The target was a bacterial ferritin-like diiron domain-containing protein.

Target sequence: MDTKKMIDALNKAVALEHTAVMQYKQHALLVSGLWRKEYAGFFSDQSESAHGHAHKFGQKVVILGGIPTVELGAPIRQSTDLEEMLNQDLELERAALQAYMDAHALADDNLPLRVMLENQIEAEQADIEELEMYLGMVQTSGLEREVNLRRVG

Starting minibinder sequence: MLTREERKRARRLKRLKKAFRKYFKLFKRAVAERDVESAAAYHKILMKLIRAIVKSRAGREFLYEVIFG

Here is the predicted structure of the unmutated complex.
């Protein structure tokens, strides 16, 4: 395994997790409307999950002899519209999935790291699909957008 | 050939799928009727069901079929 390339790949994922921590936190604080309590809870949970992922893979970077990054892997997207928030989060989760897949391709015969990355890839895919389900329900309804417009203005 | 734990998970998933089909149908009806209060209540239930169901690949495949099929 090329350890320097693996450190760089893991740090790209860690940086995206840092973005996710902040973006989900912002979405949890800003979400409004008919379903705000449920989605605020979901976004808060996803922020905490991203924090755990950044910590877990940051520890792996240290074990490999690297320095875990403090950078953001993408711009933090802000919104007050639930459908837009879900799309922004979906885009970020897809970027994270790709980063973990890129790291997985570098694992070679490091079986423990490869298994760790495979588990993370499955978790990222589950997060993507959960977001797609919520987006589908919000889009099918249309009610949340209608109610928000009336209450605001 | 299923273990005890695998049978338990399969039964739980079967119950969750049945509940999801029921409440998704009720949700779509409430939306069509513009019944905001009911639609909100069903959406809340559906979110809890989705979170439980997405934990497995079989659950995710089921949700795709029902929501988007």
């Amino acid at each position: 395994m090329d350890t320097k390339k693996m450190i760089d790949a893991l740090n790209k994922a860690v940086a995206l997790e840092h973005t996710a921590v902040m973006q989900y936190k912002q979405h949890a604080l800003l979400v409004s409307g008919l379903w705000r309590k449920e989605y605020a809870g979901f976004f808060s949970d996803q922020s905490e999950s991203a924090h755990g992922h950044a910590h877990k893979f940051g520890q792996k970077v240290v074990i490999l002899g690297g320095i875990p990054t403090v950078e953001l892997g993408a711009p933090i997207r802000q919104s007050t519209d639930l459908e837009e928030m879900l799309n922004q989060d979906l885009e970020l989760e897809r970027a994270a999935l790709q980063a973990y897949m890129d790291a997985h391709a570098l694992a070679d015969d490091n079986l423990p790291l490869r298994v760790m990355l495979e588990n993370q890839i499955e978790a990222e895919q589950a997060d993507i699909e959960e977001l797609e389900m919520y987006l589908g329900m919000v889009q099918t309804s249309g009610l949340e957008r209608e109610v928000n417009l009336r209450r605001v203005g | 050939m299923l273990t005890r734990e695998e049978r338990k998970r399969a039964r739980r998933l079967k119950r969750l799928k049945k509940a999801f089909r029921k409440y998704f149908k009720l949700f779509k009806r409430a939306v069509a009727e513009r019944d905001v209060e009911s639609a909100a209540a069903y959406h809340k239930i559906l979110m809890k069901l989705i979170r439980a169901i997405v934990k497995s690949r079989a659950g995710r495949e089921f949700l795709y079929e029902v929501i988007f099929g």

All structures and binding effects described here were predicted by computation, not measured.

## Variant F27T

In the starting design, Phe27 of the binder's first helix rested against target Ser141. With threonine in its place, predicted binding deteriorated. No reliable bound arrangement emerged, but the small polar side chain probably covered less of the target than the ring had.

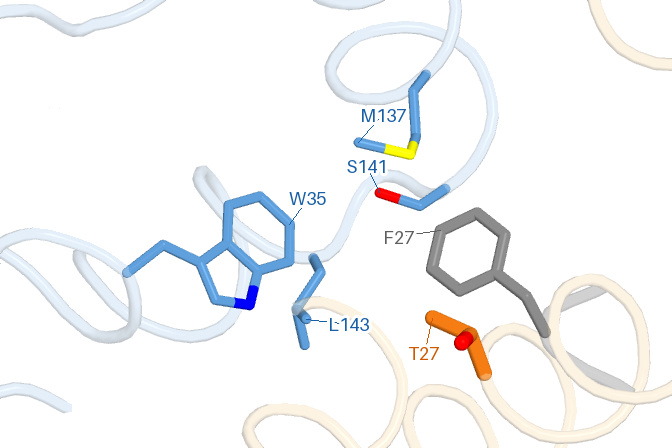
F27T near target Trp35, Met137 and Ser141, with the old side chain gray, the new one orange and target residues blue. In every panel, a dashed line is a polar contact in that particular model; the discussion ignores those that don't recur across predictions.

## Variant I50F

Ile50, in the binder's second helix, lay against target Met133, Tyr134 and Met137. I50F was predicted to lower affinity. The complex could not be modelled with confidence; a rigid ring may have been too bulky for this hydrophobic patch.

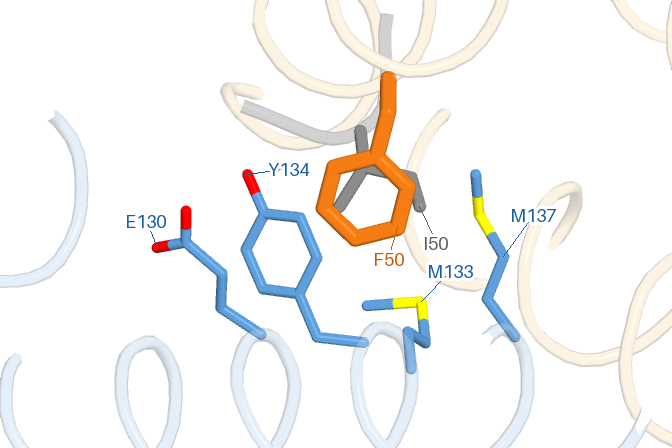
I50F among target Met133, Tyr134 and Met137.

## Variant Y64K

Tyr64, in the binder's third helix, touched target Glu129 and Met133 and hydrogen-bonded to Glu132. Y64K was an upgrade to predicted binding and became the current lead. Lysine formed a salt bridge with Glu129, suggesting that a positive charge suited this acidic surface. Elsewhere, binder Phe68 gained contact with target Met133 as binder Ile50 lost it, and binder Arg51 lost its bridge to target Glu130.

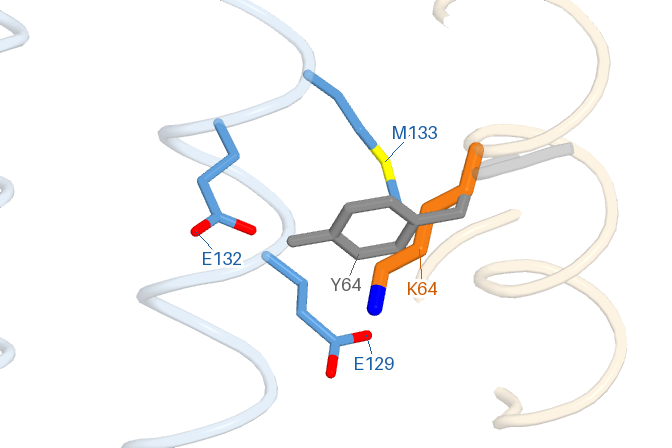
Y64K beside target Glu129, Glu132 and Met133.

## Variant K44E

Lys44, in the binder's second helix, leaned on target Glu38. The computed effect of K44E on binding was neutral, and it was not kept. Glutamate still touched Glu38 despite their like charges, perhaps at little cost because the current lead had no salt bridge there to lose.

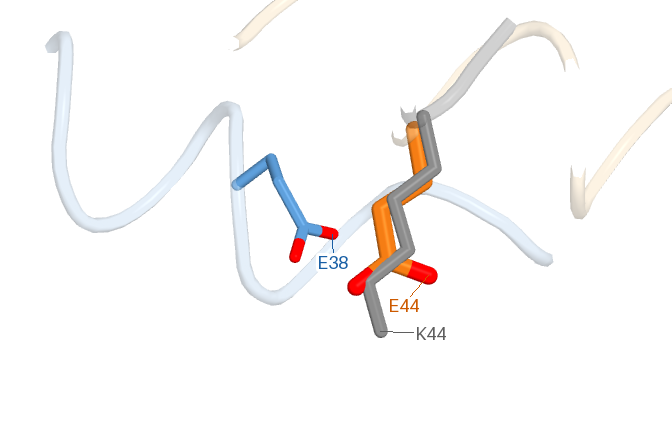
K44E beside target Glu38.

## Variant K64I

Binder Lys64, paired with target Glu129, was replaced by isoleucine. In the predictions, this seemed to hurt binding severely. The binder could not be placed reliably, plausibly because a branched hydrocarbon offered the nearby carboxylates neither charge nor hydrogen bonds.

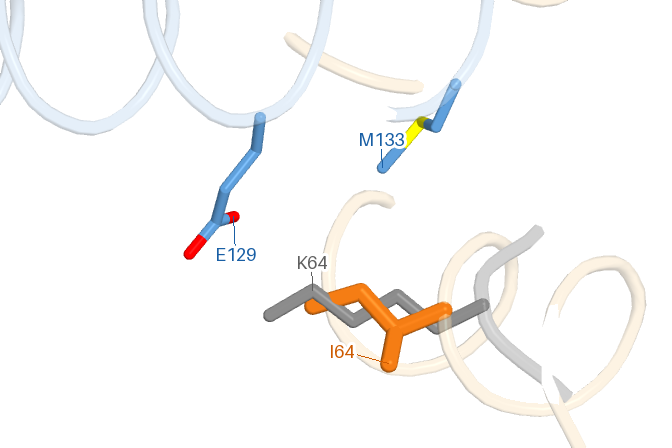
K64I near target Glu129 and Met133.

## Variant R51I

Arg51, in the binder's second helix, formed a salt bridge with target Asp45. Relative to the current lead, predicted binding deteriorated sharply with R51I. No dependable structure resulted, but isoleucine presumably lacked the reach and charge to engage that aspartate.

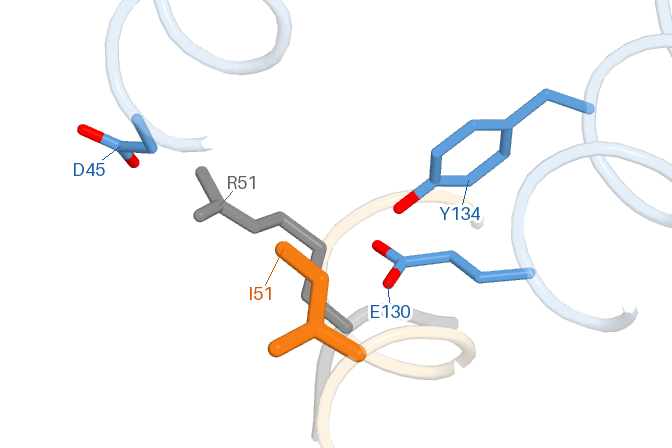
R51I near target Asp45, Glu130 and Tyr134.

## Variant H43Q

His43, in the binder's second helix, nestled against target Trp35, Tyr39 and Met137. H43Q was classed as affinity-lowering in the predictions. Glutamine still touched Trp35 and Met137 and hydrogen-bonded to Tyr39, but no longer lay against that tyrosine. A flat ring probably fitted these aromatic surroundings better than a flexible amide.

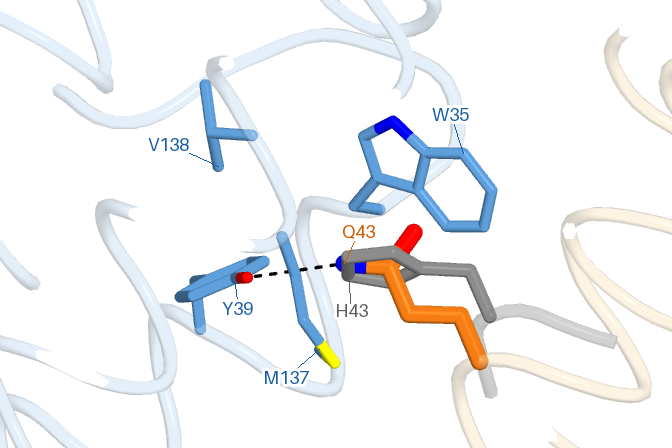
H43Q among target Trp35, Tyr39 and Met137.

## Variant R34N

Arg34, in the loop after the binder's first helix, had no persistent target partner in the current lead. R34N amounted to a neutral replacement for predicted binding and was set aside. Asparagine only grazed target Glu146 and Arg151, consistent with a peripheral position.

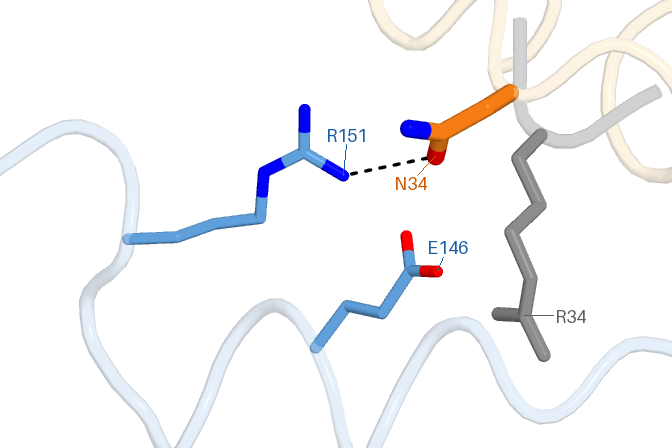
R34N near target Glu146 and Arg151.

## Variant M47V

Met47, in the binder's second helix, contacted target Glu38, Tyr39 and Tyr134. The computed effect of M47V was strongly unfavorable for binding. The bound geometry was uncertain, though short, branched valine probably could not reach both tyrosines as methionine had.

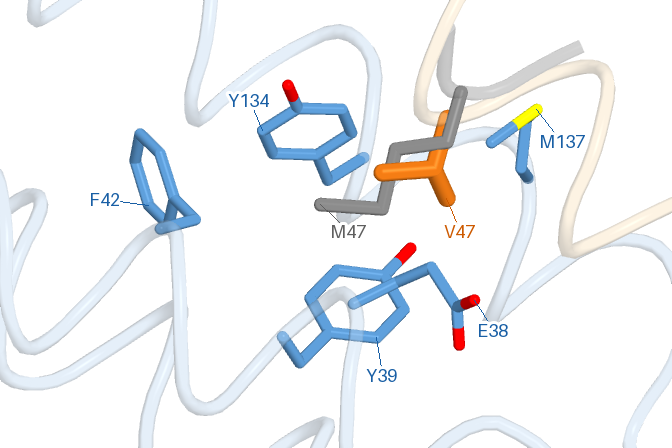
M47V among target Glu38, Tyr39 and Tyr134.

## Variant K64E

K64E reversed the charge of the binder lysine bridging to target Glu129. This appeared to harm predicted binding greatly. No trustworthy complex was obtained; the likely cause was an attraction turned into repulsion between carboxylates.

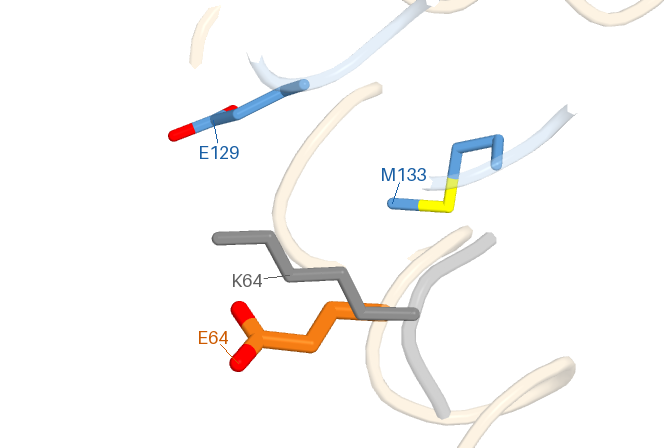
K64E near target Glu129 and Met133.

## Variant R34K

R34K conserved the charge of binder Arg34, which lacked a stable target contact. Predicted binding persisted essentially unchanged, and the current lead stood. Lysine merely brushed target Glu146. Taken with the asparagine variant, this suggested that charge mattered little here.

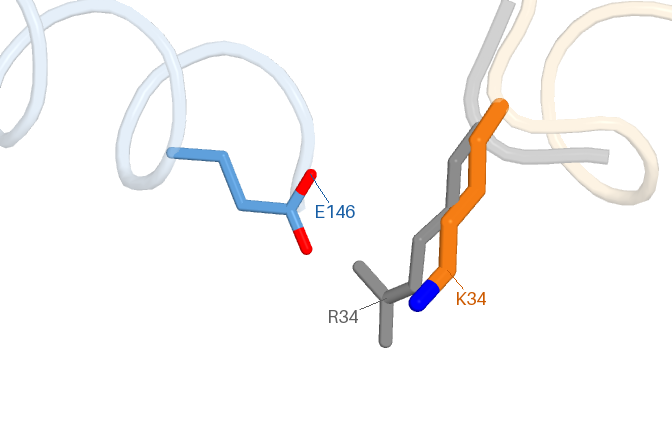
R34K near target Glu146.

## Variant V31I+K64R

Val31, in the binder's first helix, touched target Ser141, while binder Lys64 paired with target Glu129. V31I+K64R was predicted to preserve affinity and was not carried forward. Ile31 additionally reached target Leu143, and Arg64 bridged to target Glu129 and Glu132 while touching Met133. Arginine thus seemed an acceptable cation, although the added contacts brought no net gain and neither replacement was tested alone.

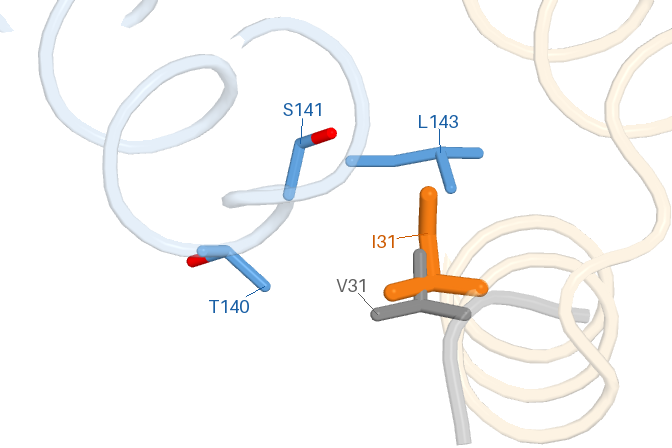
V31I near target Thr140, Ser141 and Leu143.

## Variant K64M

Methionine, similar in length to lysine but uncharged, replaced binder Lys64 opposite target Glu129. It seemed to hurt modelled binding badly. The new contacts could not be established, but the result implied that a long, flexible chain was insufficient without lysine's charged tip.

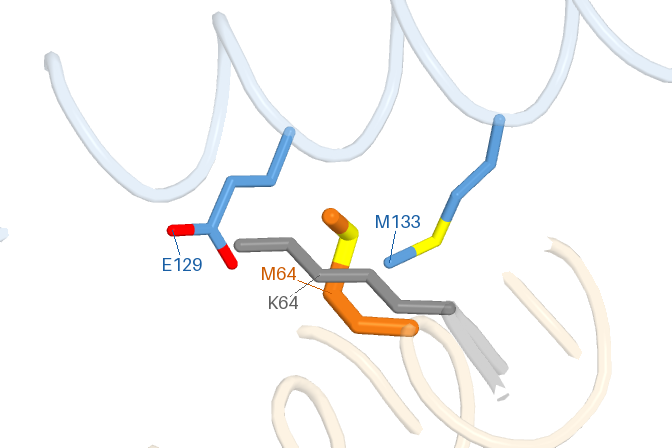
K64M near target Glu129 and Met133.

## Variant F68Y

Phe68, in the binder's third helix, covered target Glu132, Met133 and Gly136. F68Y was a neutral change for predicted binding and was not adopted. Tyrosine retained those contacts and hydrogen-bonded to the backbone of Glu132 and Gly136. These bonds may only have repaid the cost of taking its hydroxyl out of water.

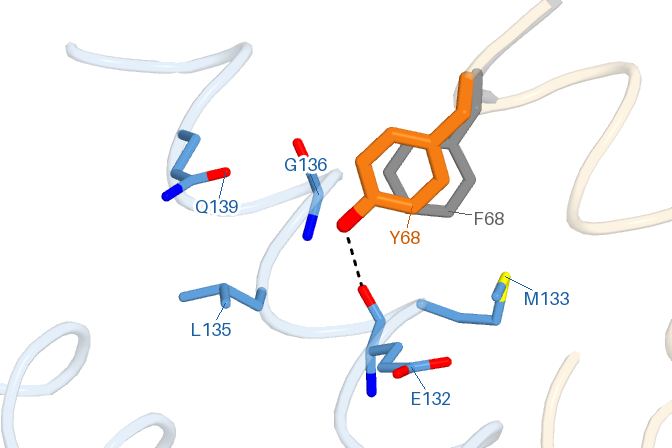
F68Y beside target Glu132, Met133 and Gly136.

## Variant V36E

Val36, early in the binder's second helix, sat against target Leu34. The computed effect of V36E was favorable for binding, and it joined Y64K in the current lead. Glutamate still touched Leu34 and formed no salt bridge. Farther away, target Met133 gained contact with binder Ile50 and Lys64 and lost it with binder Phe68. These contacts did not clearly explain the improvement.

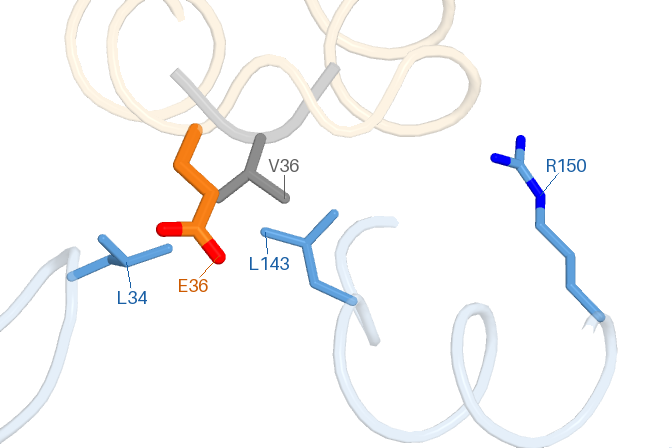
V36E near target Leu34, Leu143 and Arg150.

## Variant F24W

Phe24, in the binder's first helix, touched target Thr140. F24W seemed not to matter for predicted binding and was dropped. Tryptophan also reached target Met137, but binder Phe27 lost contact with target Trp35 and Ser141, so gain and loss may have cancelled.

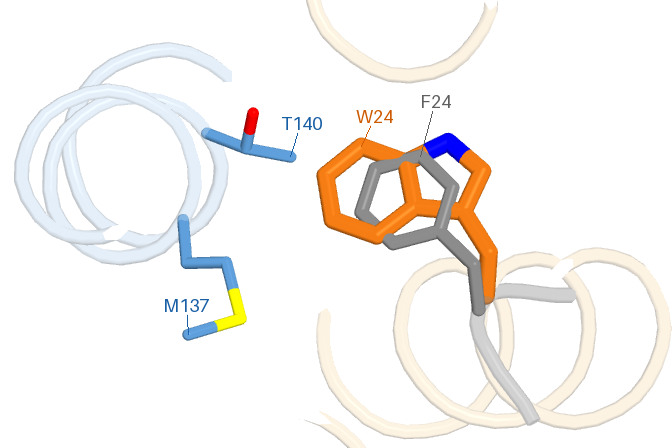
F24W beside target Met137 and Thr140.

## Variant L46A+R57P

Leu46, in the binder's second helix, contacted target Met137, whereas Arg57, in its third, had no steady partner in the current lead. With L46A+R57P, predicted binding improved, and both replacements were kept. Ala46 still touched Met137, which now also met binder Phe24 and Phe27, while Pro57 made no lasting target contact. Alanine may have made room for the rings, or proline may have steadied the start of its helix; their contributions were not separated.

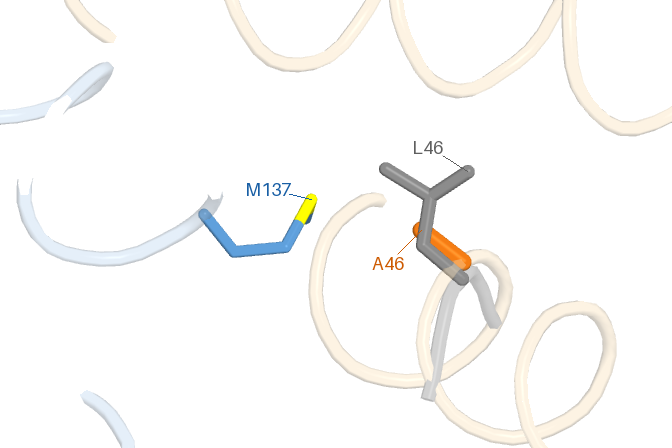
L46A beside target Met137.

## Variant A32E+H43L

Ala32, in the binder's first helix, made a backbone hydrogen bond to target Asn148. Binder His43 touched target Trp35, Tyr39 and Met137 and hydrogen-bonded to Tyr39. A32E+H43L was predicted to lower affinity. Glu32 held no stable contact, and Leu43 touched target Trp35 and Glu38 but lost Tyr39 and Met137. Losing histidine was a plausible cause, given H43Q, although either replacement could have contributed.

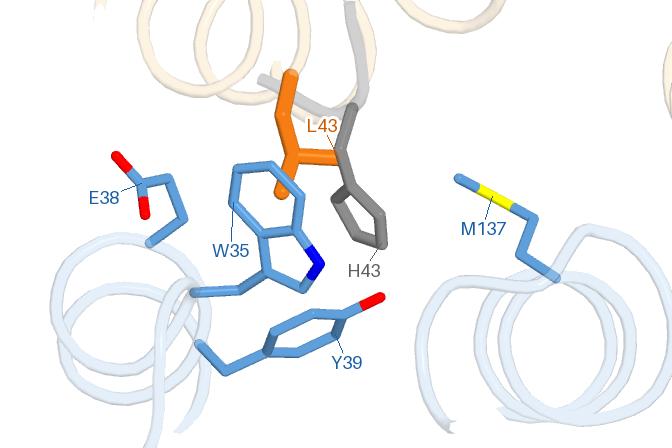
H43L among target Trp35, Glu38, Tyr39 and Met137.

## The resulting design and the target's preferences

The best design carried V36E+L46A+R57P+Y64K. Its predicted binding was far better than that of the starting design, and its interface was modelled with confidence.

Final sequence: MLTREERKRARRLKRLKKAFRKYFKLFKRAVAERDEESAAAYHKIAMKLIRAIVKSPAGREFLKEVIFG

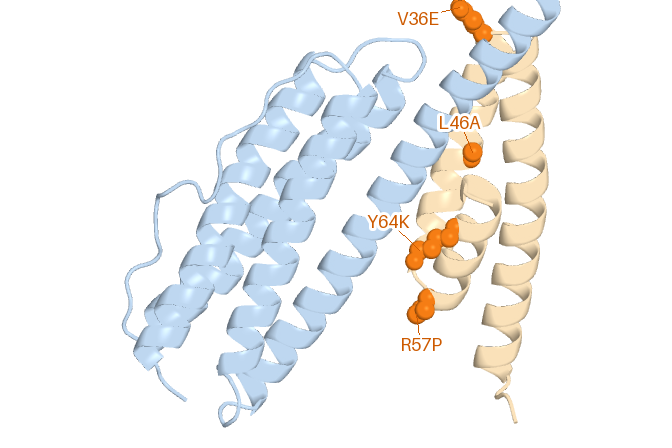
The final complex, with the target pale blue, the binder pale orange and side chains that differ from the start as orange spheres.

The predictions favored a closely fitted, largely hydrophobic center over target Trp35, Tyr39, Met133, Tyr134 and Met137. On the binder, this meant an aromatic ring at 27, histidine at 43, a long, flexible methionine at 47 and a compact aliphatic residue at 50. Threonine at 27, glutamine at 43, phenylalanine at 50 and especially valine at 47 were disfavored.

Facing the target's acids, the predictions favored positive charges: binder Arg51 for target Asp45 and Glu130, and binder Lys64, or possibly arginine, for target Glu129. Binder Arg60, never varied, also bridged to target Glu122 and Glu129. The replacements to avoid here were isoleucine at 51 and nonpolar or acidic side chains at 64.

Glutamate at binder position 36 and the pairing of Ala46 with Pro57 were also favored, for less certain reasons. Binder positions 24, 31, 34, 44 and 68 tolerated the replacements tried, but extra contacts there did not strengthen predicted binding.